The surface that the binder covered on the Crinkler effector protein N-terminal domain-containing protein of Rhizophagus irregularis was assembled from strands, the loop between them, short helical stretches and a loop near the C-terminus. It mixed aromatic and aliphatic side chains with acidic and polar ones.

Target sequence: MSEVTISGMTINLWLLFHEIVIFRVTIGTDNRISELKKVIKKAREPEFDNFTPDRLKLLKLKNPVDDEHISDVQNLNLQGNEDENDDVSLMKDMRKIVTYWPENQAPSEDLIHIIVEAPDLSGESKI

Starting binder, an 80-residue helical minibinder: SLPTKEAIKEELRRRLRAEGLLGPGAPADNIRVLEKAIDYYASFIRQRLRRKGIDEYERAVAQIVDILKFGFRRRERAAQ

The two are predicted to dock like this:
Amino acid sequence: MSEVTISGMTINLWLLFHEIVIFRVTIGTDNRISELKKVIKKAREPEFDNFTPDRLKLLKLKNPVDDEHISDVQNLNLQGNEDENDDVSLMKDMRKIVTYWPENQAPSEDLIHIIVEAPDLSGESKI
Amino acid sequence: SLPTKEAIKEELRRRLRAEGLLGPGAPADNIRVLEKAIDYYASFIRQRLRRKGIDEYERAVAQIVDILKFGFRRRERAAQ
Repeated sequence: MSEVTISGMTINLWLLFHEIVIFRVTIGTDNRISELKKVIKKAREPEFDNFTPDRLKLLKLKNPVDDEHISDVQNLNLQGNEDENDDVSLMKDMRKIVTYWPENQAPSEDLIHIIVEAPDLSGESKI
Repeated sequence: SLPTKEAIKEELRRRLRAEGLLGPGAPADNIRVLEKAIDYYASFIRQRLRRKGIDEYERAVAQIVDILKFGFRRRERAAQ
């Protein structure tokens, strides 16, 4: 598995999977979301080994939550288009990390910023 | 032969009930959260067994139970 080289300013991001699994990754502001997905797969090995990184869906929380308010996530609209959603933005593979956290808006290291959605594995997923 | 996804889900439920989760009277929100995670992780376990064989079953189930137990108890403490 190839390693992602951190590029730009280093940031730490907390992520949430299935409303209960919290984990942290480190990435650079010049890295792209496609590289972040590779870092996420590596950080959670082997849980995400059954699919390629591009099948992860990453949703930036417009209002990050602390670990005492994780249940607030259940009330969010996690569907669809980032342009019309007040709760989340879909993080797009070709964009840089700095697109989502400009240098004057560094993400707080005390809050969960990203919801991770994995593909449905119940079908005939082979990869 | 490999266990079915439903057999794996039931084994995960059994172990989580033994840990004090998913018991009778569990709040609906607790059931919803854990069942969604169980569905993903049962599929994950089944695919791992296809690649690595049935000898991995106990280890895989134990690992997932620990993940779910730890994460859910963290979530419960945060809600208090």

All structures and binding effects described here were computed, and none was measured. The binder's second helix made most of the contacts, lying across target residues that included Phe17, His18, Glu19, Glu47 and Leu121, while the third helix and, marginally, the first made the rest. Each variant was built from and compared with the best design so far, called the reference.

## Tyr41Pro

The Tyr41Pro swap was predicted to be strongly destabilizing for binding. From the second helix, the tyrosine had rested against target Phe17 and Glu47 and hydrogen-bonded to the latter, whereas the variant could not be placed reliably on the target. Proline offers neither an aromatic face nor a hydroxyl, and it probably distorted the helix as well.

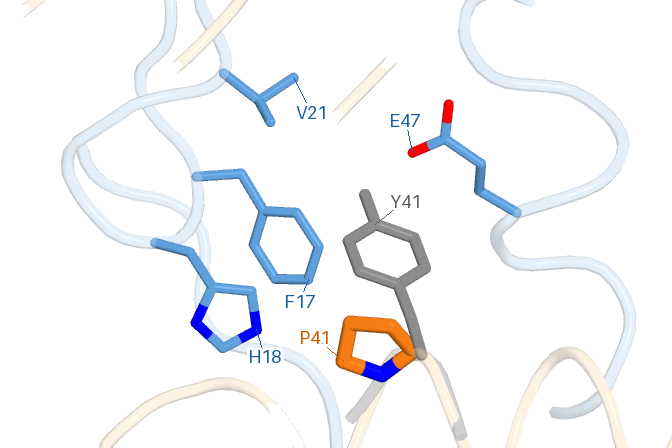
Tyr41Pro overlaid on the reference pose, with the old side chain gray, the new one orange, and target Phe17, His18, Val21 and Glu47 blue. Here and below, any dashes link polar atoms that lie close in one sampled model; the text counts only contacts that most of the models share.

## Lys36Glu

Applied to the reference, Lys36Glu disfavored predicted binding. This second-helix lysine had only grazed target His18, yet its replacement left the binding mode uncertain. So light a contact explains little, although a positive charge may have suited a target loop that also carried Glu19.

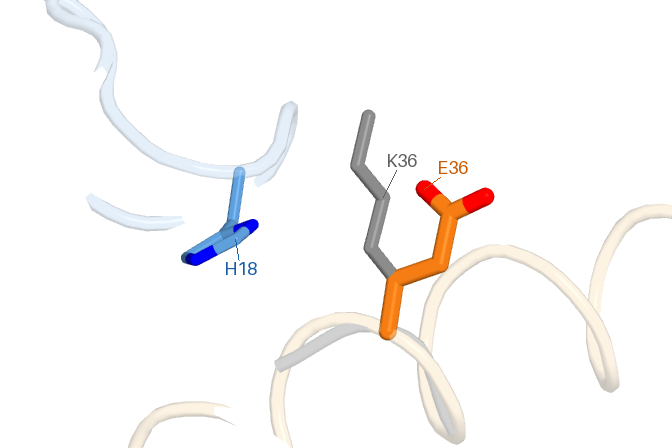
Lys36Glu beside target His18.

## Tyr40Trp

When Tyr40Trp was introduced in the second helix, the modelled complex was tighter, and the variant became the reference. Both rings nestled among target Phe17, His18, Phe48, Ala118 and Leu121, but the hydrogen bond moved from the backbone of target Glu47 to that of Pro119. The larger indole plausibly filled this mostly hydrophobic pocket better, outweighing the packing lost between binder Gln47 and target Asn50.

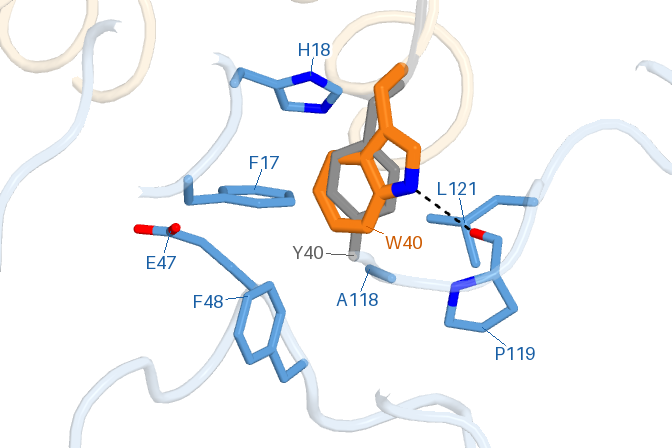
Tyr40Trp among target Phe17, His18, Glu47, Phe48, Ala118, Pro119 and Leu121.

## Trp40His

Trp40His was computed to be severely destabilizing for binding. The tryptophan's packing and its bond to target Pro119 gave way to no dependable arrangement. Histidine can also donate a hydrogen bond, but its ring was presumably too small and polar for the pocket.

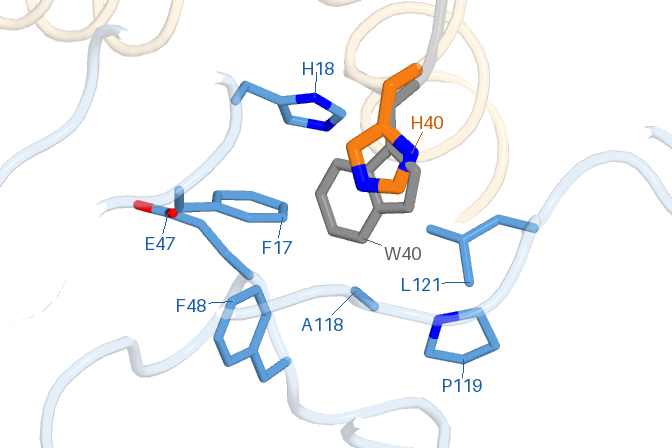
Trp40His overlaid on the reference pose, near target Phe17, His18, Phe48, Pro119 and Leu121.

## Ala37Thr and Trp40Phe

Together, Ala37Thr and Trp40Phe strongly disfavored binding in the prediction, and the binder's placement became uncertain. Binder Ala37, a helical turn from Trp40, had sat against target His18. A branched threonine may have crowded that spot, and phenylalanine lacks the indole's breadth and hydrogen-bond donor, but neither swap was tested alone.

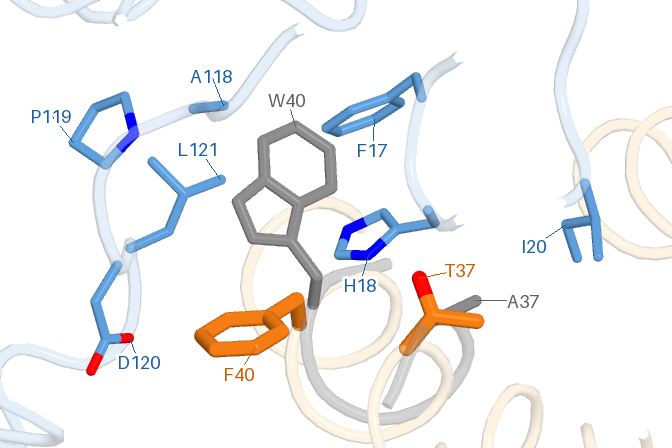
Ala37Thr and Trp40Phe overlaid on the reference pose, near target Phe17, His18, Ile20, Pro119 and Leu121.

## Arg32Tyr and Gln47Val

With Arg32Tyr and Gln47Val, the predicted complex was far weaker and had no well-defined geometry. Toward opposite ends of the second helix, Arg32 had formed a salt bridge with target Glu19, while Gln47 had leaned on target Leu121 and bonded to its backbone. Tyrosine lacks the charge and valine the amide, so either loss could have contributed.

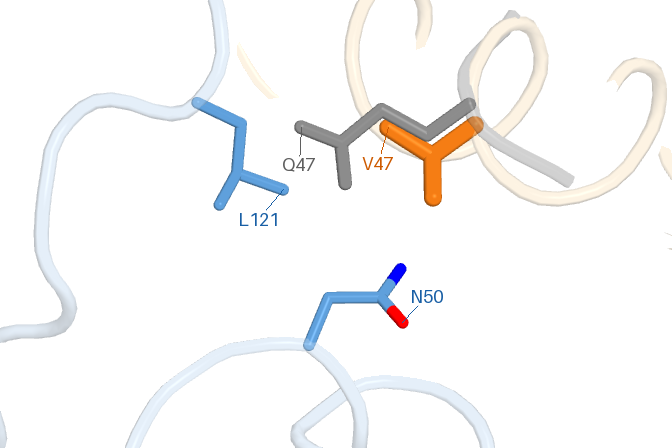
Gln47Val overlaid on the reference pose, with target Asn50 and Leu121.

## Lys5Phe and Trp40Tyr

The pairing of Lys5Phe and Trp40Tyr was predicted to destabilize binding. In the first helix, lysine had brushed target Ser122, and phenylalanine found no lasting partner. Tyr40 occupied the pocket, meeting target Phe51 instead of Leu121 and bonding again to the Glu47 backbone, while binder Gln47 regained its packing with target Asn50. Undoing the earlier tryptophan swap was the likely cause, though Lys5Phe may have contributed.

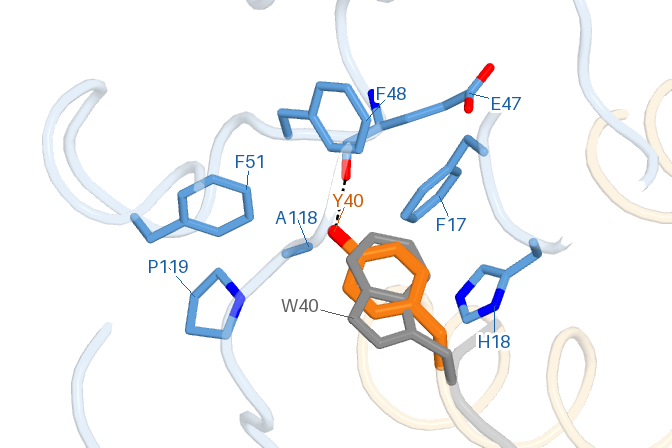
Trp40Tyr among target Phe17, His18, Glu47, Phe48, Phe51, Ala118 and Pro119.

## Tyr41Trp and Ile67Gly

Applied together, Tyr41Trp and Ile67Gly heavily disfavored computed binding, leaving no trustworthy bound structure. Tyr41 had engaged target Phe17 and Glu47, and Ile67, in the third helix, had covered target Val21. The indole may have been too bulky, while glycine removes packing and tends to loosen helices. Their effects could not be separated.

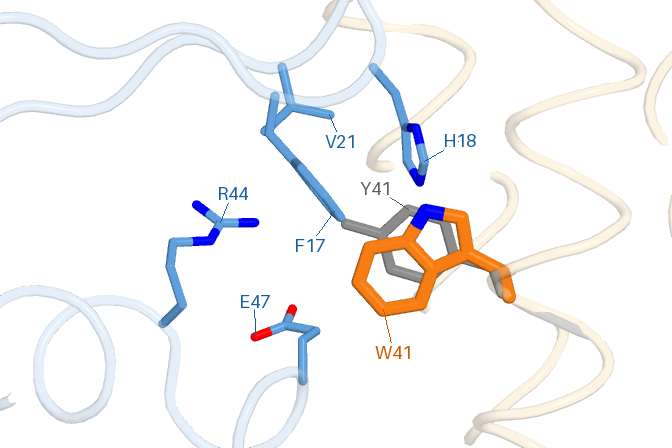
Tyr41Trp with target Phe17, His18, Val21, Arg44 and Glu47.

## Ser43Leu

When Ser43Leu was introduced in the second helix, the modelled complex was weaker. Serine had lain against target Leu121, and leucine kept that contact and reached Ser122 too. The added contact did not explain the loss, though the larger side chain may have crowded the target's C-terminal loop.

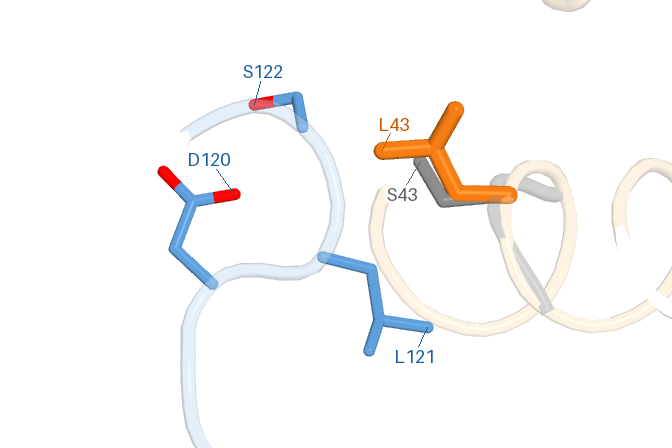
Ser43Leu beside target Asp120, Leu121 and Ser122.

## Arg75Gln

Arg75Gln was destabilizing for predicted binding. From the third helix, arginine had formed a salt bridge with target Glu19 and rested on Ser71, whereas glutamine merely skimmed target Glu19 and Ile70. The shorter, neutral amide apparently could not replace the charge pairing.

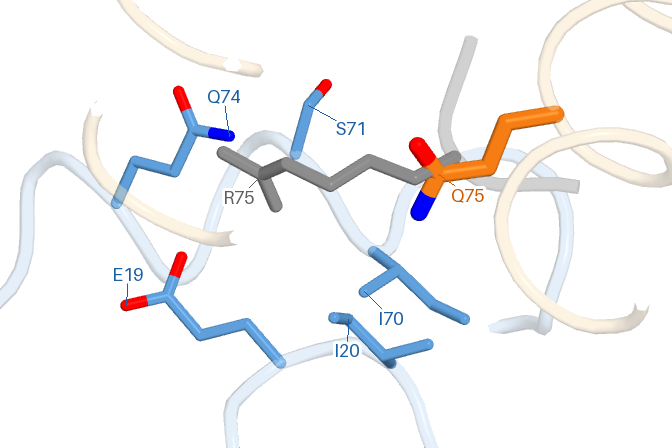
Arg75Gln with target Glu19, Ile20, Ile70, Ser71 and Gln74.

## Lys36Tyr

Lys36Tyr strongly disfavored binding in the model. The lysine's glancing contact with target His18 was replaced by an unresolved binding mode. Since an acidic and an aromatic residue both fared poorly, the site may have preferred a flexible, positive side chain, although the contacts did not show why tyrosine cost more.

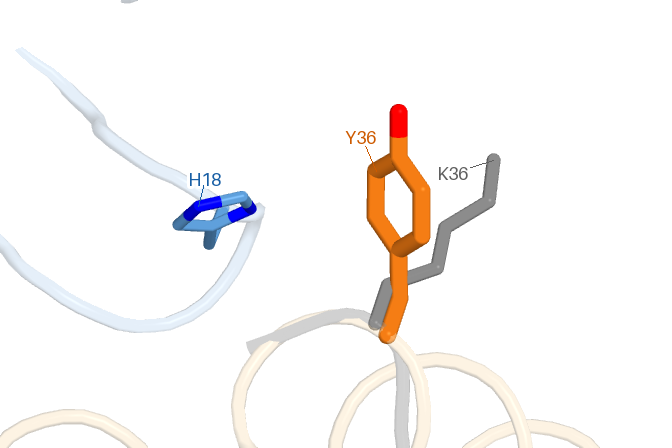
Lys36Tyr overlaid on the reference pose, beside target His18.

## Asp29Asn and Phe44Tyr

With Asp29Asn and Phe44Tyr in the second helix, the predicted complex was tighter, and both swaps joined Trp40 in the reference. Contacts changed little: binder position 29 still grazed target Gln74, the ring at 44 still lay on target Pro46 and Glu47, and binder Tyr41 lost its hydrogen bond to that glutamate. Removing a negative charge near an acidic surface, or giving the ring a polar edge, might have helped, but neither swap could be credited alone.

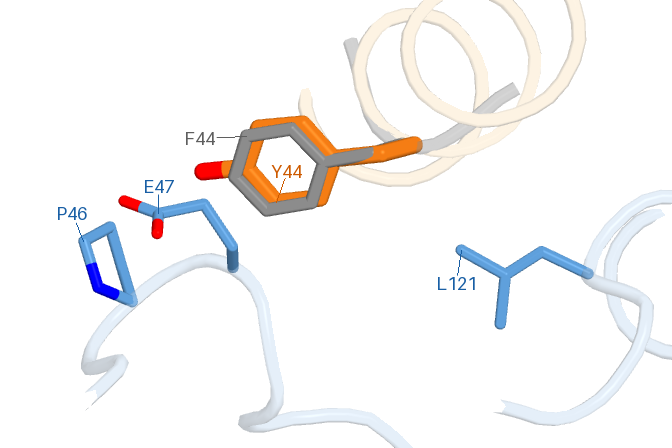
Phe44Tyr with target Pro46, Glu47 and Leu121.

## Phe70Asp

Phe70Asp was predicted to be neutral for binding and was not retained. Neither residue at this third-helix position held a persistent contact with the target, which probably explained the tolerance. Elsewhere, binder Lys36 settled against target His18 and binder Arg75 hydrogen-bonded to target Gln74, without net benefit.

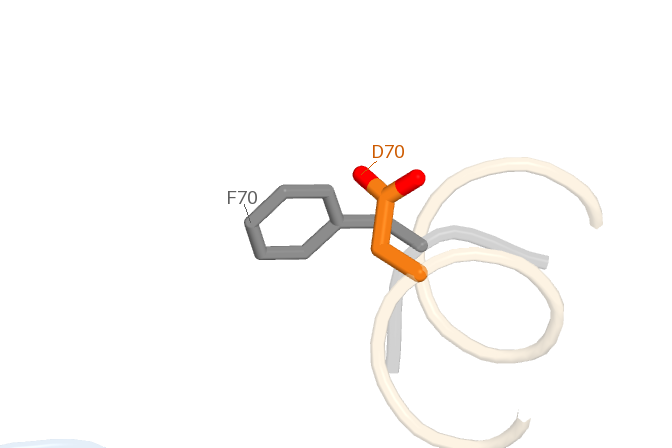
Phe70Asp, with no target residue near enough to be drawn.

## Gln47Asn

Applied to the reference, Gln47Asn was about neutral for computed binding, so glutamine stayed. It had hydrogen-bonded to target Asn50 and touched Leu121, while the shorter asparagine only brushed target Leu121 and Glu124. That bond seemed to be worth little, as is common where water competes for polar groups.

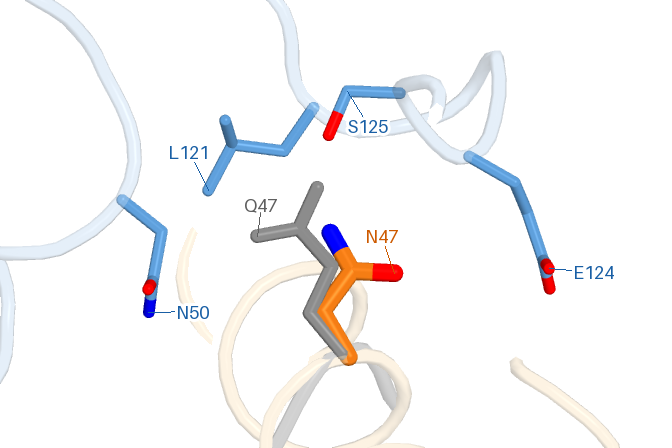
Gln47Asn with target Asn50, Leu121, Glu124 and Ser125.

## Ile64Val

When Ile64Val was introduced, the modelled complex was about as tight as before, and the reference stood. Shortening this third-helix side chain removed a faint contact with target Glu47, which had presumably contributed little.

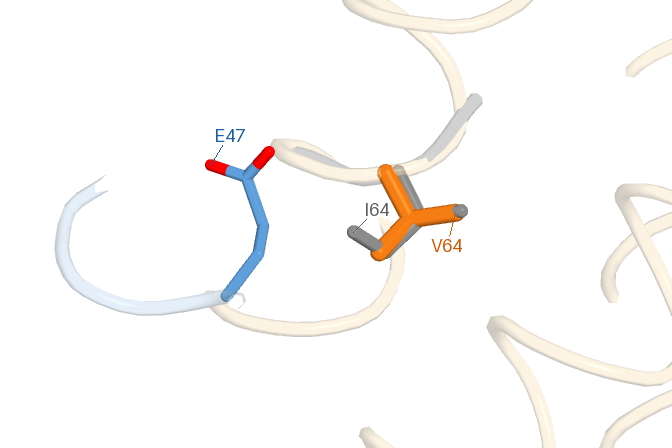
Ile64Val near target Glu47.

## Arg50Tyr

Arg50Tyr was computed to be neutral for binding and was set aside. Late in the second helix, arginine had lain against target Ser125, whereas tyrosine made no sustained contact. Packing so near the target's chain end appeared dispensable.

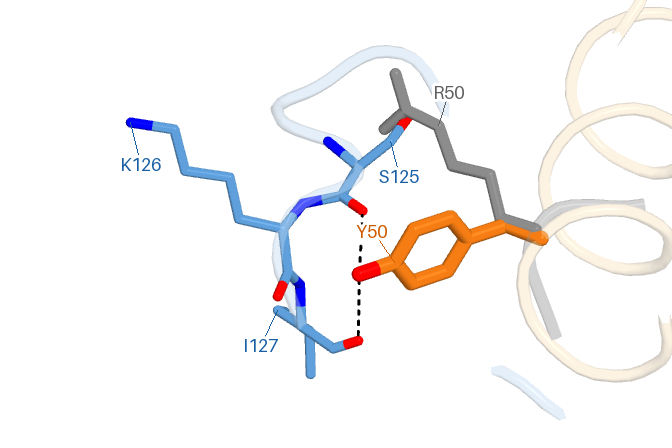
Arg50Tyr near target Ser125, Lys126 and Ile127.

## Arg51Glu

Arg51Glu neither clearly favored nor disfavored predicted binding, and arginine was kept. Its hydrogen bond and packing with target Asn50 dwindled to a light touch. New packing of binder Gln47 on target Asn50, and of binder Lys36 on target His18, may have compensated.

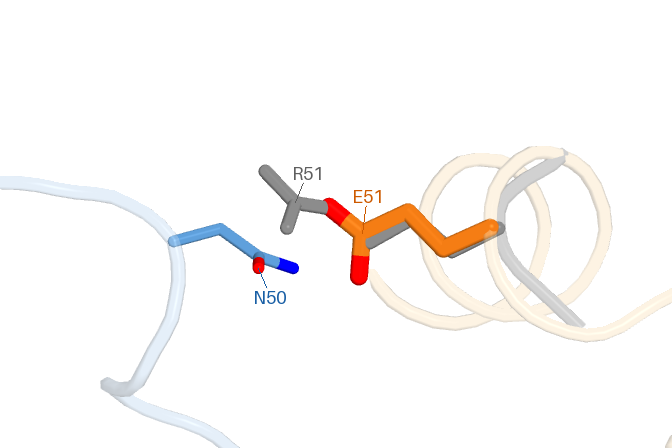
Arg51Glu beside target Asn50.

## Arg32Leu

With Arg32Leu, the predicted complex was weaker. Arginine had made a salt bridge to target Glu19 and a hydrogen bond to target Gln74, and leucine kept no regular contact. As at binder position 75, a long, positive side chain seemed best suited to this glutamate.

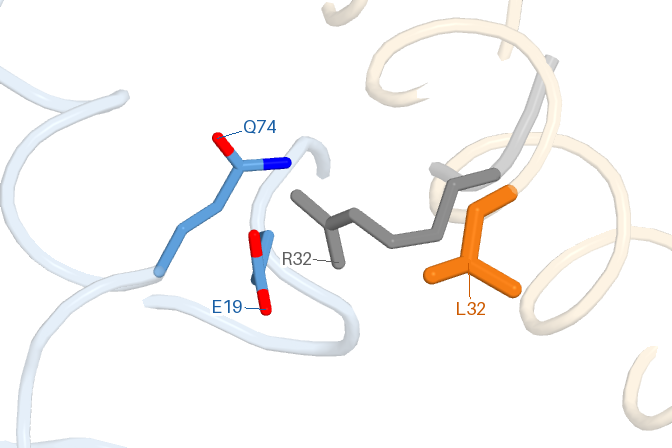
Arg32Leu with target Glu19 and Gln74.

## Phe72Met

Phe72Met was predicted to be stabilizing for binding and was carried into the reference. From the third helix, phenylalanine had scarcely reached target Ile20, whereas methionine packed against it. The flexible thioether chain probably followed this aliphatic surface more closely than a rigid ring could.

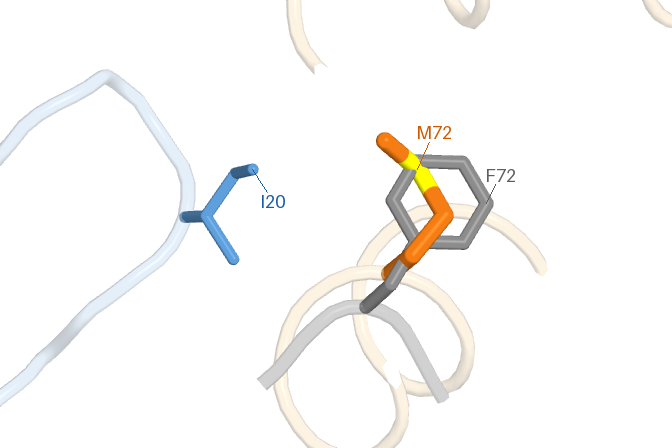
Phe72Met beside target Ile20.

## The resulting interface

The best design carried Asp29Asn, Tyr40Trp, Phe44Tyr and Phe72Met. It was predicted to bind far better than the starting design, and its interface was modelled with confidence.

Final sequence: SLPTKEAIKEELRRRLRAEGLLGPGAPANNIRVLEKAIDWYASYIRQRLRRKGIDEYERAVAQIVDILKFGMRRRERAAQ

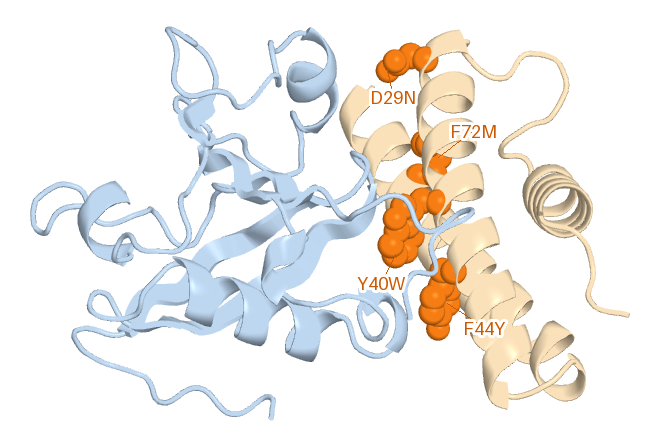
The final complex, with the target pale blue, the binder pale orange and the side chains that differ from the start as orange spheres.

The predictions favored a binder anchored by tryptophan at position 40, filling the pocket around target Phe17, Phe48 and Leu121 and bonding to the Pro119 backbone. Beside it, binder Tyr41 and Tyr44 supplied aromatic faces for target Phe17, Pro46 and Glu47, although Tyr44 was favored only in company with Asn29, which in the final model hydrogen-bonded to target Gln74. The models also preferred arginines at binder positions 32 and 75 for target Glu19, lysine at 36 near target His18, and a flexible, hydrophobic methionine at 72 for target Ile20.

On the binder, the predictions argued against smaller rings at 40, proline at 41, glutamate or tyrosine at 36, leucine in place of the small Ser43, and the loss of either salt bridge. Ala37 and Ile67 were changed only in unfavorable pairs, so their own requirements remained open. Positions 47, 50, 51, 64 and 70 each tolerated the single swap tried there, with no predicted gain.